# Minibinder mutations against a bacterial phage-like protein

The target is a phage-like protein from bacteria.

Target sequence: MEISLNNKTYVMPKVKTRMLRKAIEINEHINFNNLKTKDLDGLVDFVVELYGNKFSRDDFYDGLDADKLIETLNNSINGIVGTMSNKLHEFPNN

Starting binder: SNEEEVKRQARQILSLINDIRNQIDEAVKKGELSKEDAEELKKKLDKIRDEVLERLSSKSSNVSFLLISLSIKLFLIVSEFINIIEQKRKQ

All structures and binding effects here are computational predictions, with no experimental measurements behind them.

## Helix 1 and the interface edges

Candidate 1 combines D19E and R89A. Binder Asp19 hydrogen-bonds to target Ser85, while binder Arg89 only grazes target Leu88. Predicted binding is essentially unchanged, so the starting design remains the reference, the best design so far. Glu19 keeps the hydrogen bond despite its extra length, and Ala89 has no steady contact.

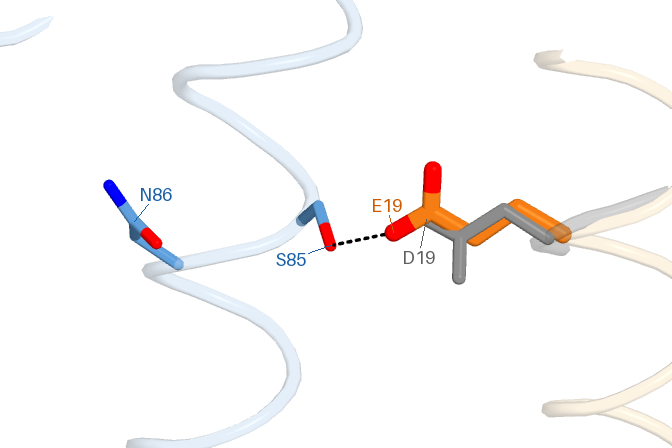
D19E near target Ser85 and Asn86, with the old side chain gray, the new one orange and target residues blue. Dashes in these pictures mark polar contacts in a single prediction; the text follows the consensus of the predictions, so the two can differ.

Candidate 2 tries R8F and R89F, replacing an arginine that hydrogen-bonds to target Asn75 and the one beside target Leu88. It ranks level with the reference. Neither phenylalanine finds a lasting partner, and binder Gln12 loses its bond to target Asn78. Added hydrophobic bulk probably offers little without a surface to cover.

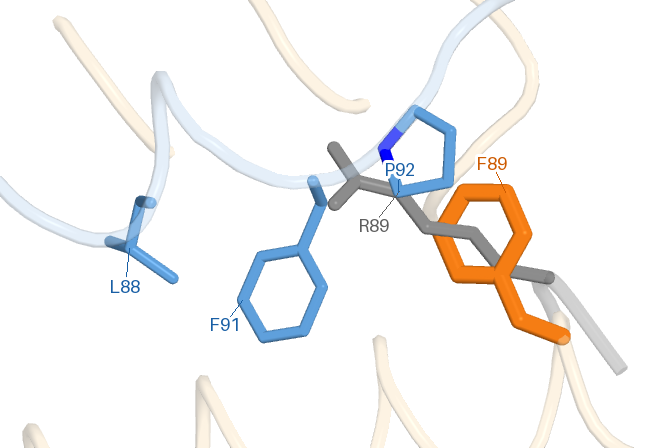
R89F with target Leu88, Phe91 and Pro92.

Candidate 3 carries Q23E alone. Binder Gln23 donates a hydrogen bond to the backbone of target Ser85 and lies against that residue, Leu88 and His89. The modelled interaction holds steady. Glu23 touches only target His89, but a new hydrogen bond to it may offset the losses.

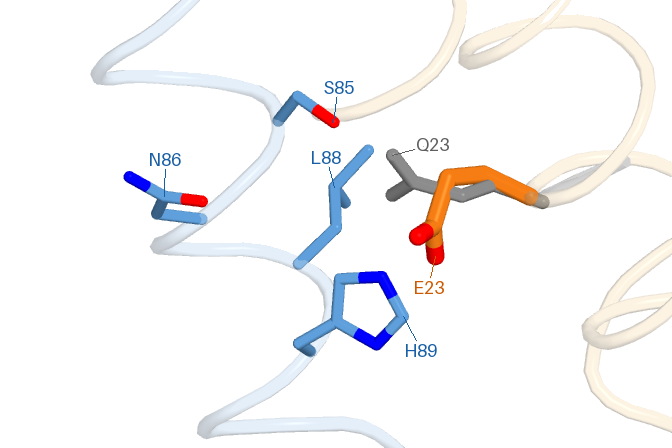
Q23E with target Ser85, Leu88 and His89.

## Along helix 3

In candidate 4, R8I accompanies F65Y. Binder Arg8 bonds to target Asn75, and binder Phe65 nestles among target Leu35, Leu40, Leu43 and Ile70. The ranking hardly moves. Ile8 has no stable contact, while Tyr65 keeps all those neighbors except Leu40, so the patch seems to accept either aromatic ring.

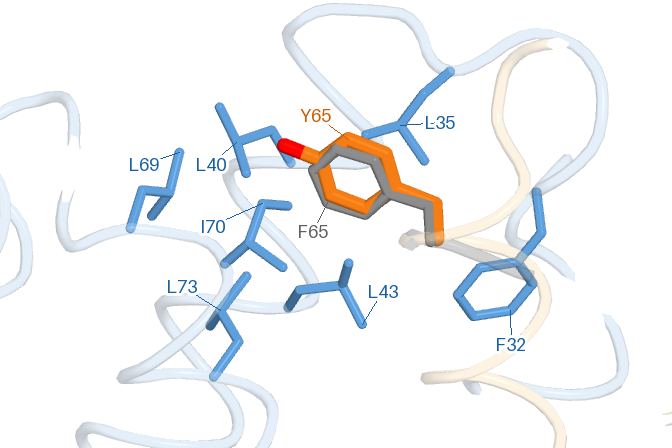
F65Y among target Leu35, Leu40, Leu43 and Ile70.

Candidate 5 makes I82T, where the binder's isoleucine rests on target Met84 and Leu88. It is predicted to bind about as well as the reference. The smaller, more polar threonine retains only Leu88, suggesting that the Met84 contact is dispensable here.

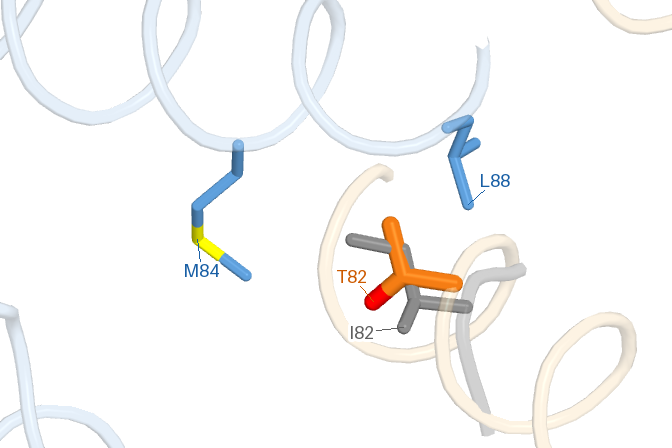
I82T beside target Met84 and Leu88.

Candidate 6 pairs S69E with K73S. Binder Ser69 touches target Phe32, and binder Lys73 leans on target Asn27. The pair is computed to be neutral. Glu69 still meets Phe32, and Ser73 replaces the lysine's packing with a hydrogen bond to Asn27, plausibly an even trade.

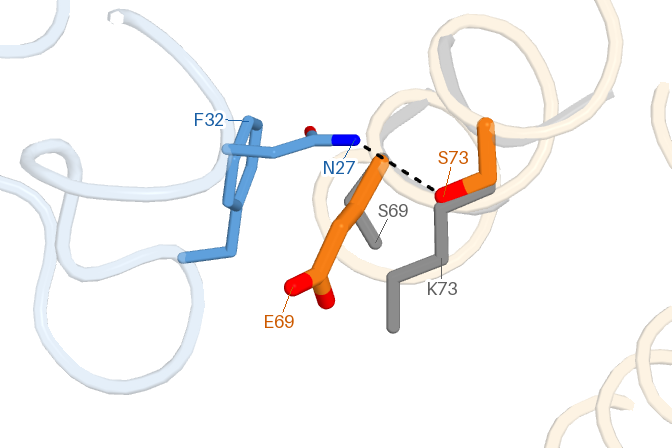
S69E and K73S with target Asn27 and Phe32.

Candidate 7 isolates R89A, removing the binder's glancing contact with target Leu88. It ranks alongside the reference, so none of the mutations so far is kept. Ala89 makes no persistent contact, and the arginine apparently contributed little.

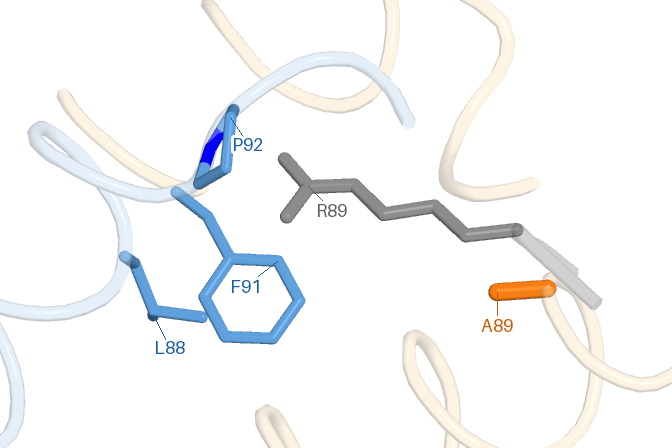
R89A near target Leu88, Phe91 and Pro92.

Candidate 8 introduces L76I. Binder Leu76 sits against target Ala23, Ile24 and Asn27. The modelled interaction gets stronger, and this becomes the reference. Ile76 keeps those neighbors and also reaches target Leu20. Isoleucine is the same size as leucine but branches closer to the backbone, so the gain probably comes from a better fit to this largely hydrophobic surface.

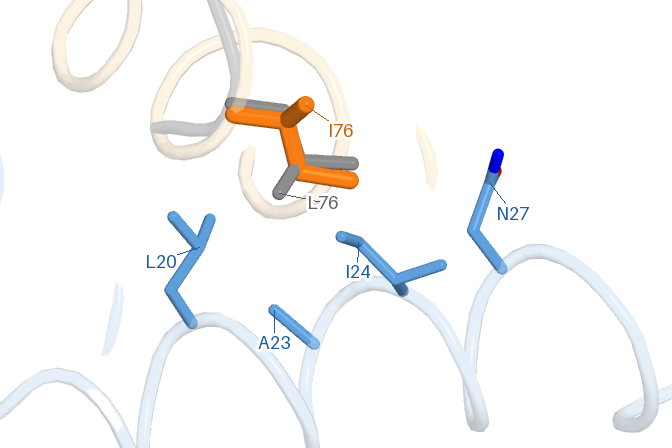
L76I against target Leu20, Ala23, Ile24 and Asn27.

## Around the target's long helix

Candidate 9 combines Q23I and R89E. In the current reference, binder Gln23 hydrogen-bonds to target Ser85 and His89 and touches Leu88, while binder Arg89 brushes target Leu88 and Phe91. This candidate is predicted to bind worse and is dropped. Ile23 contacts the same residues but cannot hydrogen-bond through its side chain, and binder Asp19 loses its bond to target Ser85. Glu89 only skims target Phe91. Losing the polar network is a likely cause, though the charge reversal could also contribute.

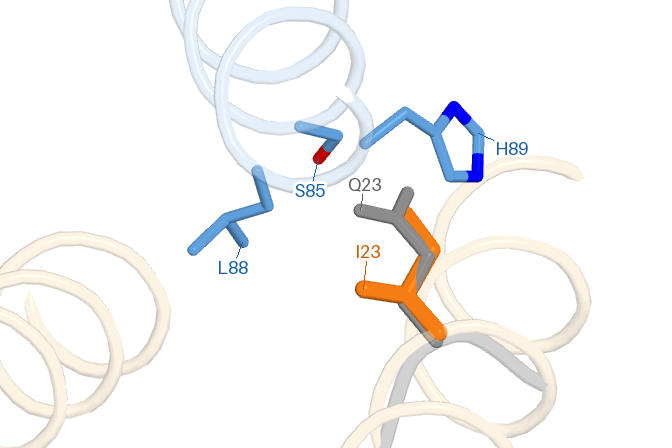
Q23I with target Ser85, Leu88 and His89.

Candidate 10 is S71H. Binder Ser71 fits against target Ile77 and hydrogen-bonds to Asn78. The mutation is computed to be unfavorable and is discarded. His71 keeps both partners and adds a bond to target Asn74, but binder Gln12 and Leu16 lose target Asn78, and binder Ile72 loses target Ile26. The ring probably crowds a spot suited to a small residue, costing its neighbors more than it gains.

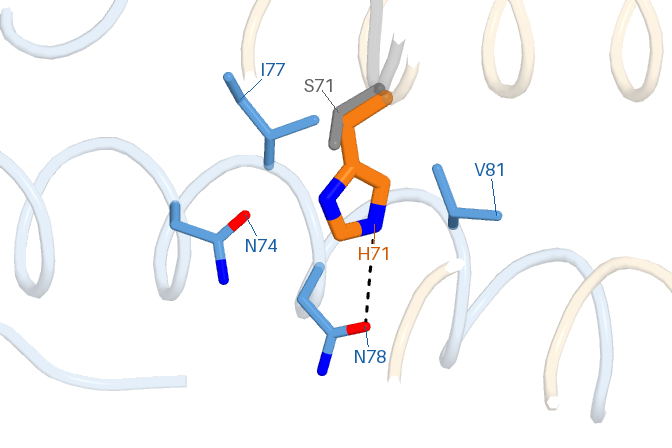
S71H with target Asn74, Ile77 and Asn78.

Candidate 11 tries I85V, where the binder's isoleucine has only marginal contact with target Leu88. The rank is about the same, and the reference stays. Val85 is similarly peripheral. Binder Arg89 gains a bond to the backbone of target Leu88 while binder Asp19 loses its bond to target Ser85, changes that may cancel.

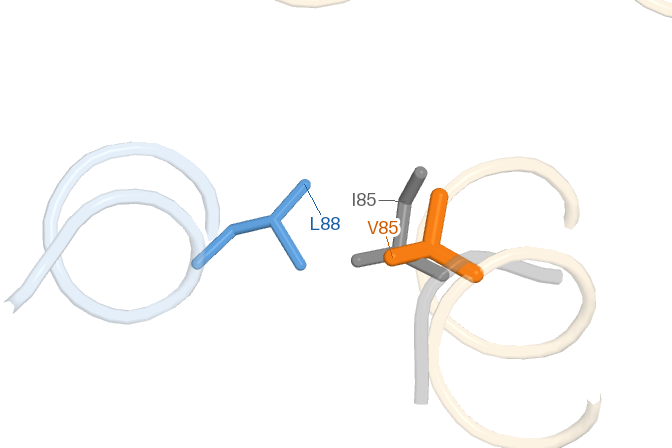
I85V beside target Leu88.

Candidate 12 brings together S69G and V78T. Binder Ser69 contacts target Phe32, and binder Val78 contacts target Met84. It ranks higher, and both mutations enter the reference. Gly69 has little contact with Phe32, whereas Thr78 touches target Val81 as well as Met84, and binder Ile72 now reaches target Phe46. Helix 3 may be settling more snugly, but neither mutation is tested alone, so the credit belongs to the pair.

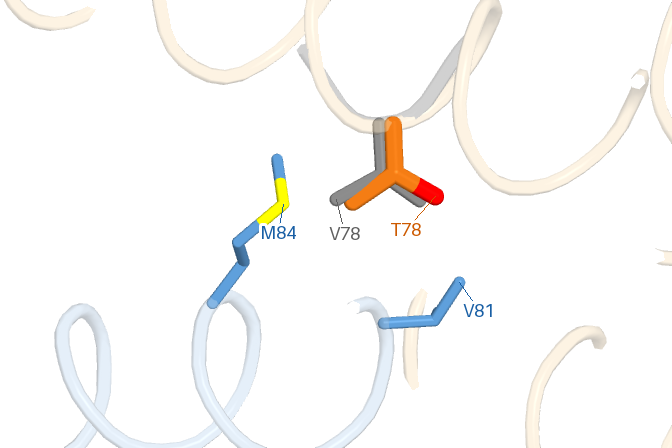
V78T against target Val81 and Met84.

Candidate 13 carries I20F and L74Y. Binder Ile20 lies against target Ser85, and binder Leu74 against target Val81. The modelled interaction gets weaker, so neither is kept. Phe20 contacts target Leu88 instead, while Tyr74 stays on Val81. Farther away, binder Gln9 takes over from Gln12 in bonding to target Asn74, and binder Arg55 gains a bond to target Asn33. The larger rings may shift how the binder sits, though the contacts do not single out a cause.

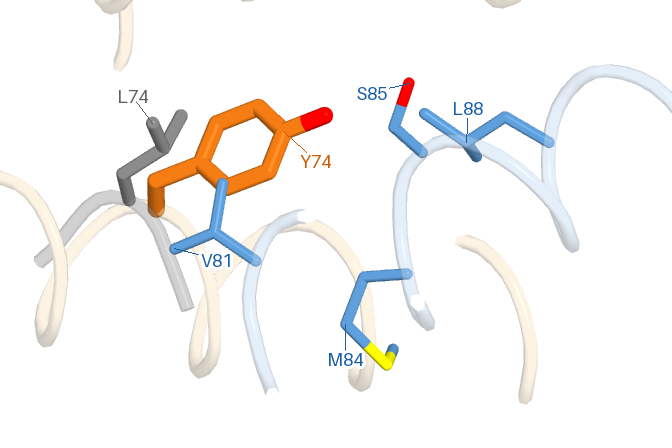
L74Y with target Val81, Met84, Ser85 and Leu88.

Candidate 14 tests N62K with T78Q. Binder Asn62, in a loop, bonds to the backbone of target Asn33, and binder Thr78 touches target Val81 and Met84. Predicted binding stays level, and the reference is retained. Lys62 preserves the backbone bond. Gln78 adds hydrogen bonds to target Ser85 and the Val81 backbone, but binder Ile20 loses target Ser85 and binder Gln23 loses target His89, perhaps erasing any benefit.

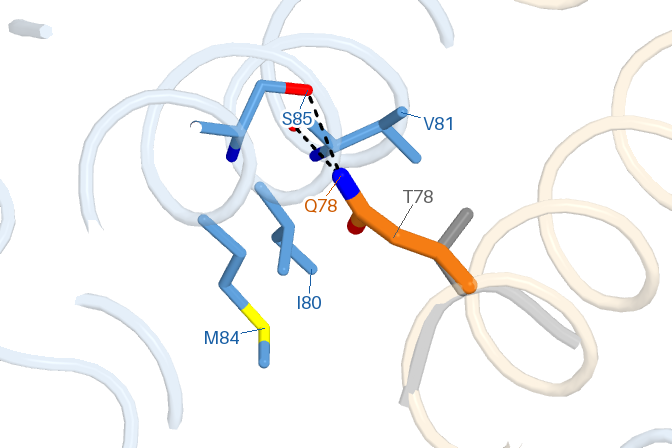
T78Q with target Ile80, Val81, Met84 and Ser85.

Candidate 15 revisits D19E on its own, with binder Asp19 now bonded to target Ser85 and His89. The change is computed to be neutral and is not adopted. Glu19 is left with a faint Ser85 contact, and binder Gln23 loses its bond to target His89. These particular bonds may be worth little, perhaps because water can replace them.

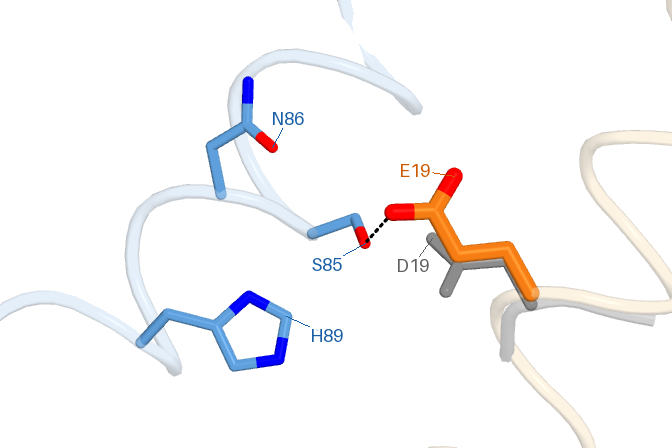
D19E near target Ser85, Asn86 and His89.

Candidate 16 joins Q23E with I68L. Binder Gln23 bonds to target Ser85 and His89 and touches Leu88, while binder Ile68 contacts target Leu43, Ile70 and Leu73. It ranks lower and is set aside. Glu23 again keeps only His89. Leu68 holds Leu73 but exchanges its other partners for target Phe32 and Asn74, and binder Ser64 loses target Ile70. Since Q23E alone was neutral, altered packing at position 68 is the likelier explanation, although that earlier comparison used a different reference.

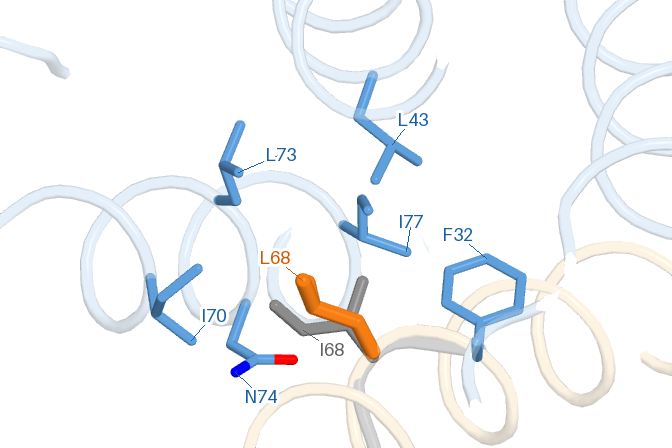
I68L among target Phe32, Leu43, Ile70, Leu73 and Asn74.

## What the target wants from a binder

The best design is candidate 12, carrying S69G, L76I and V78T. It is predicted to bind far better than the start, with a confidently modelled interface.

Final binder: SNEEEVKRQARQILSLINDIRNQIDEAVKKGELSKEDAEELKKKLDKIRDEVLERLSSKSSNVSFLLIGLSIKLFIITSEFINIIEQKRKQ

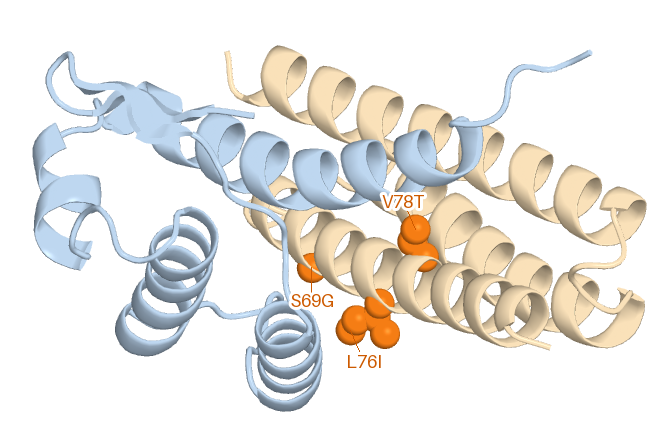
The final complex, with the target pale blue, the binder pale orange and side chains that differ from the start as orange spheres.

The predictions favor a closely fitting hydrophobic face on binder helix 3. It needs an aromatic residue at 65 for the patch around target Leu35 and Leu43, and prefers isoleucine at 76 against target Ala23 and Ile24, and probably at 68 too. Binder Ile72 and Phe75, never mutated, cover the surface around target Ala23 and Phe46. Gly69 and Thr78 are favored as a pair.

On the polar side, the models favor a small residue such as serine at binder position 71, facing target Asn78, and probably a hydrogen-bonding side chain at 23, near target Ser85 and His89. Binder positions 8, 19, 82, 85 and 89 tolerate at least some substitution.

The predictions argue against histidine at 71, larger aromatics at 20 and 74 together, and the combinations Q23I with R89E and Q23E with I68L. A new hydrogen bond is not expected to help much if it displaces its neighbors' contacts.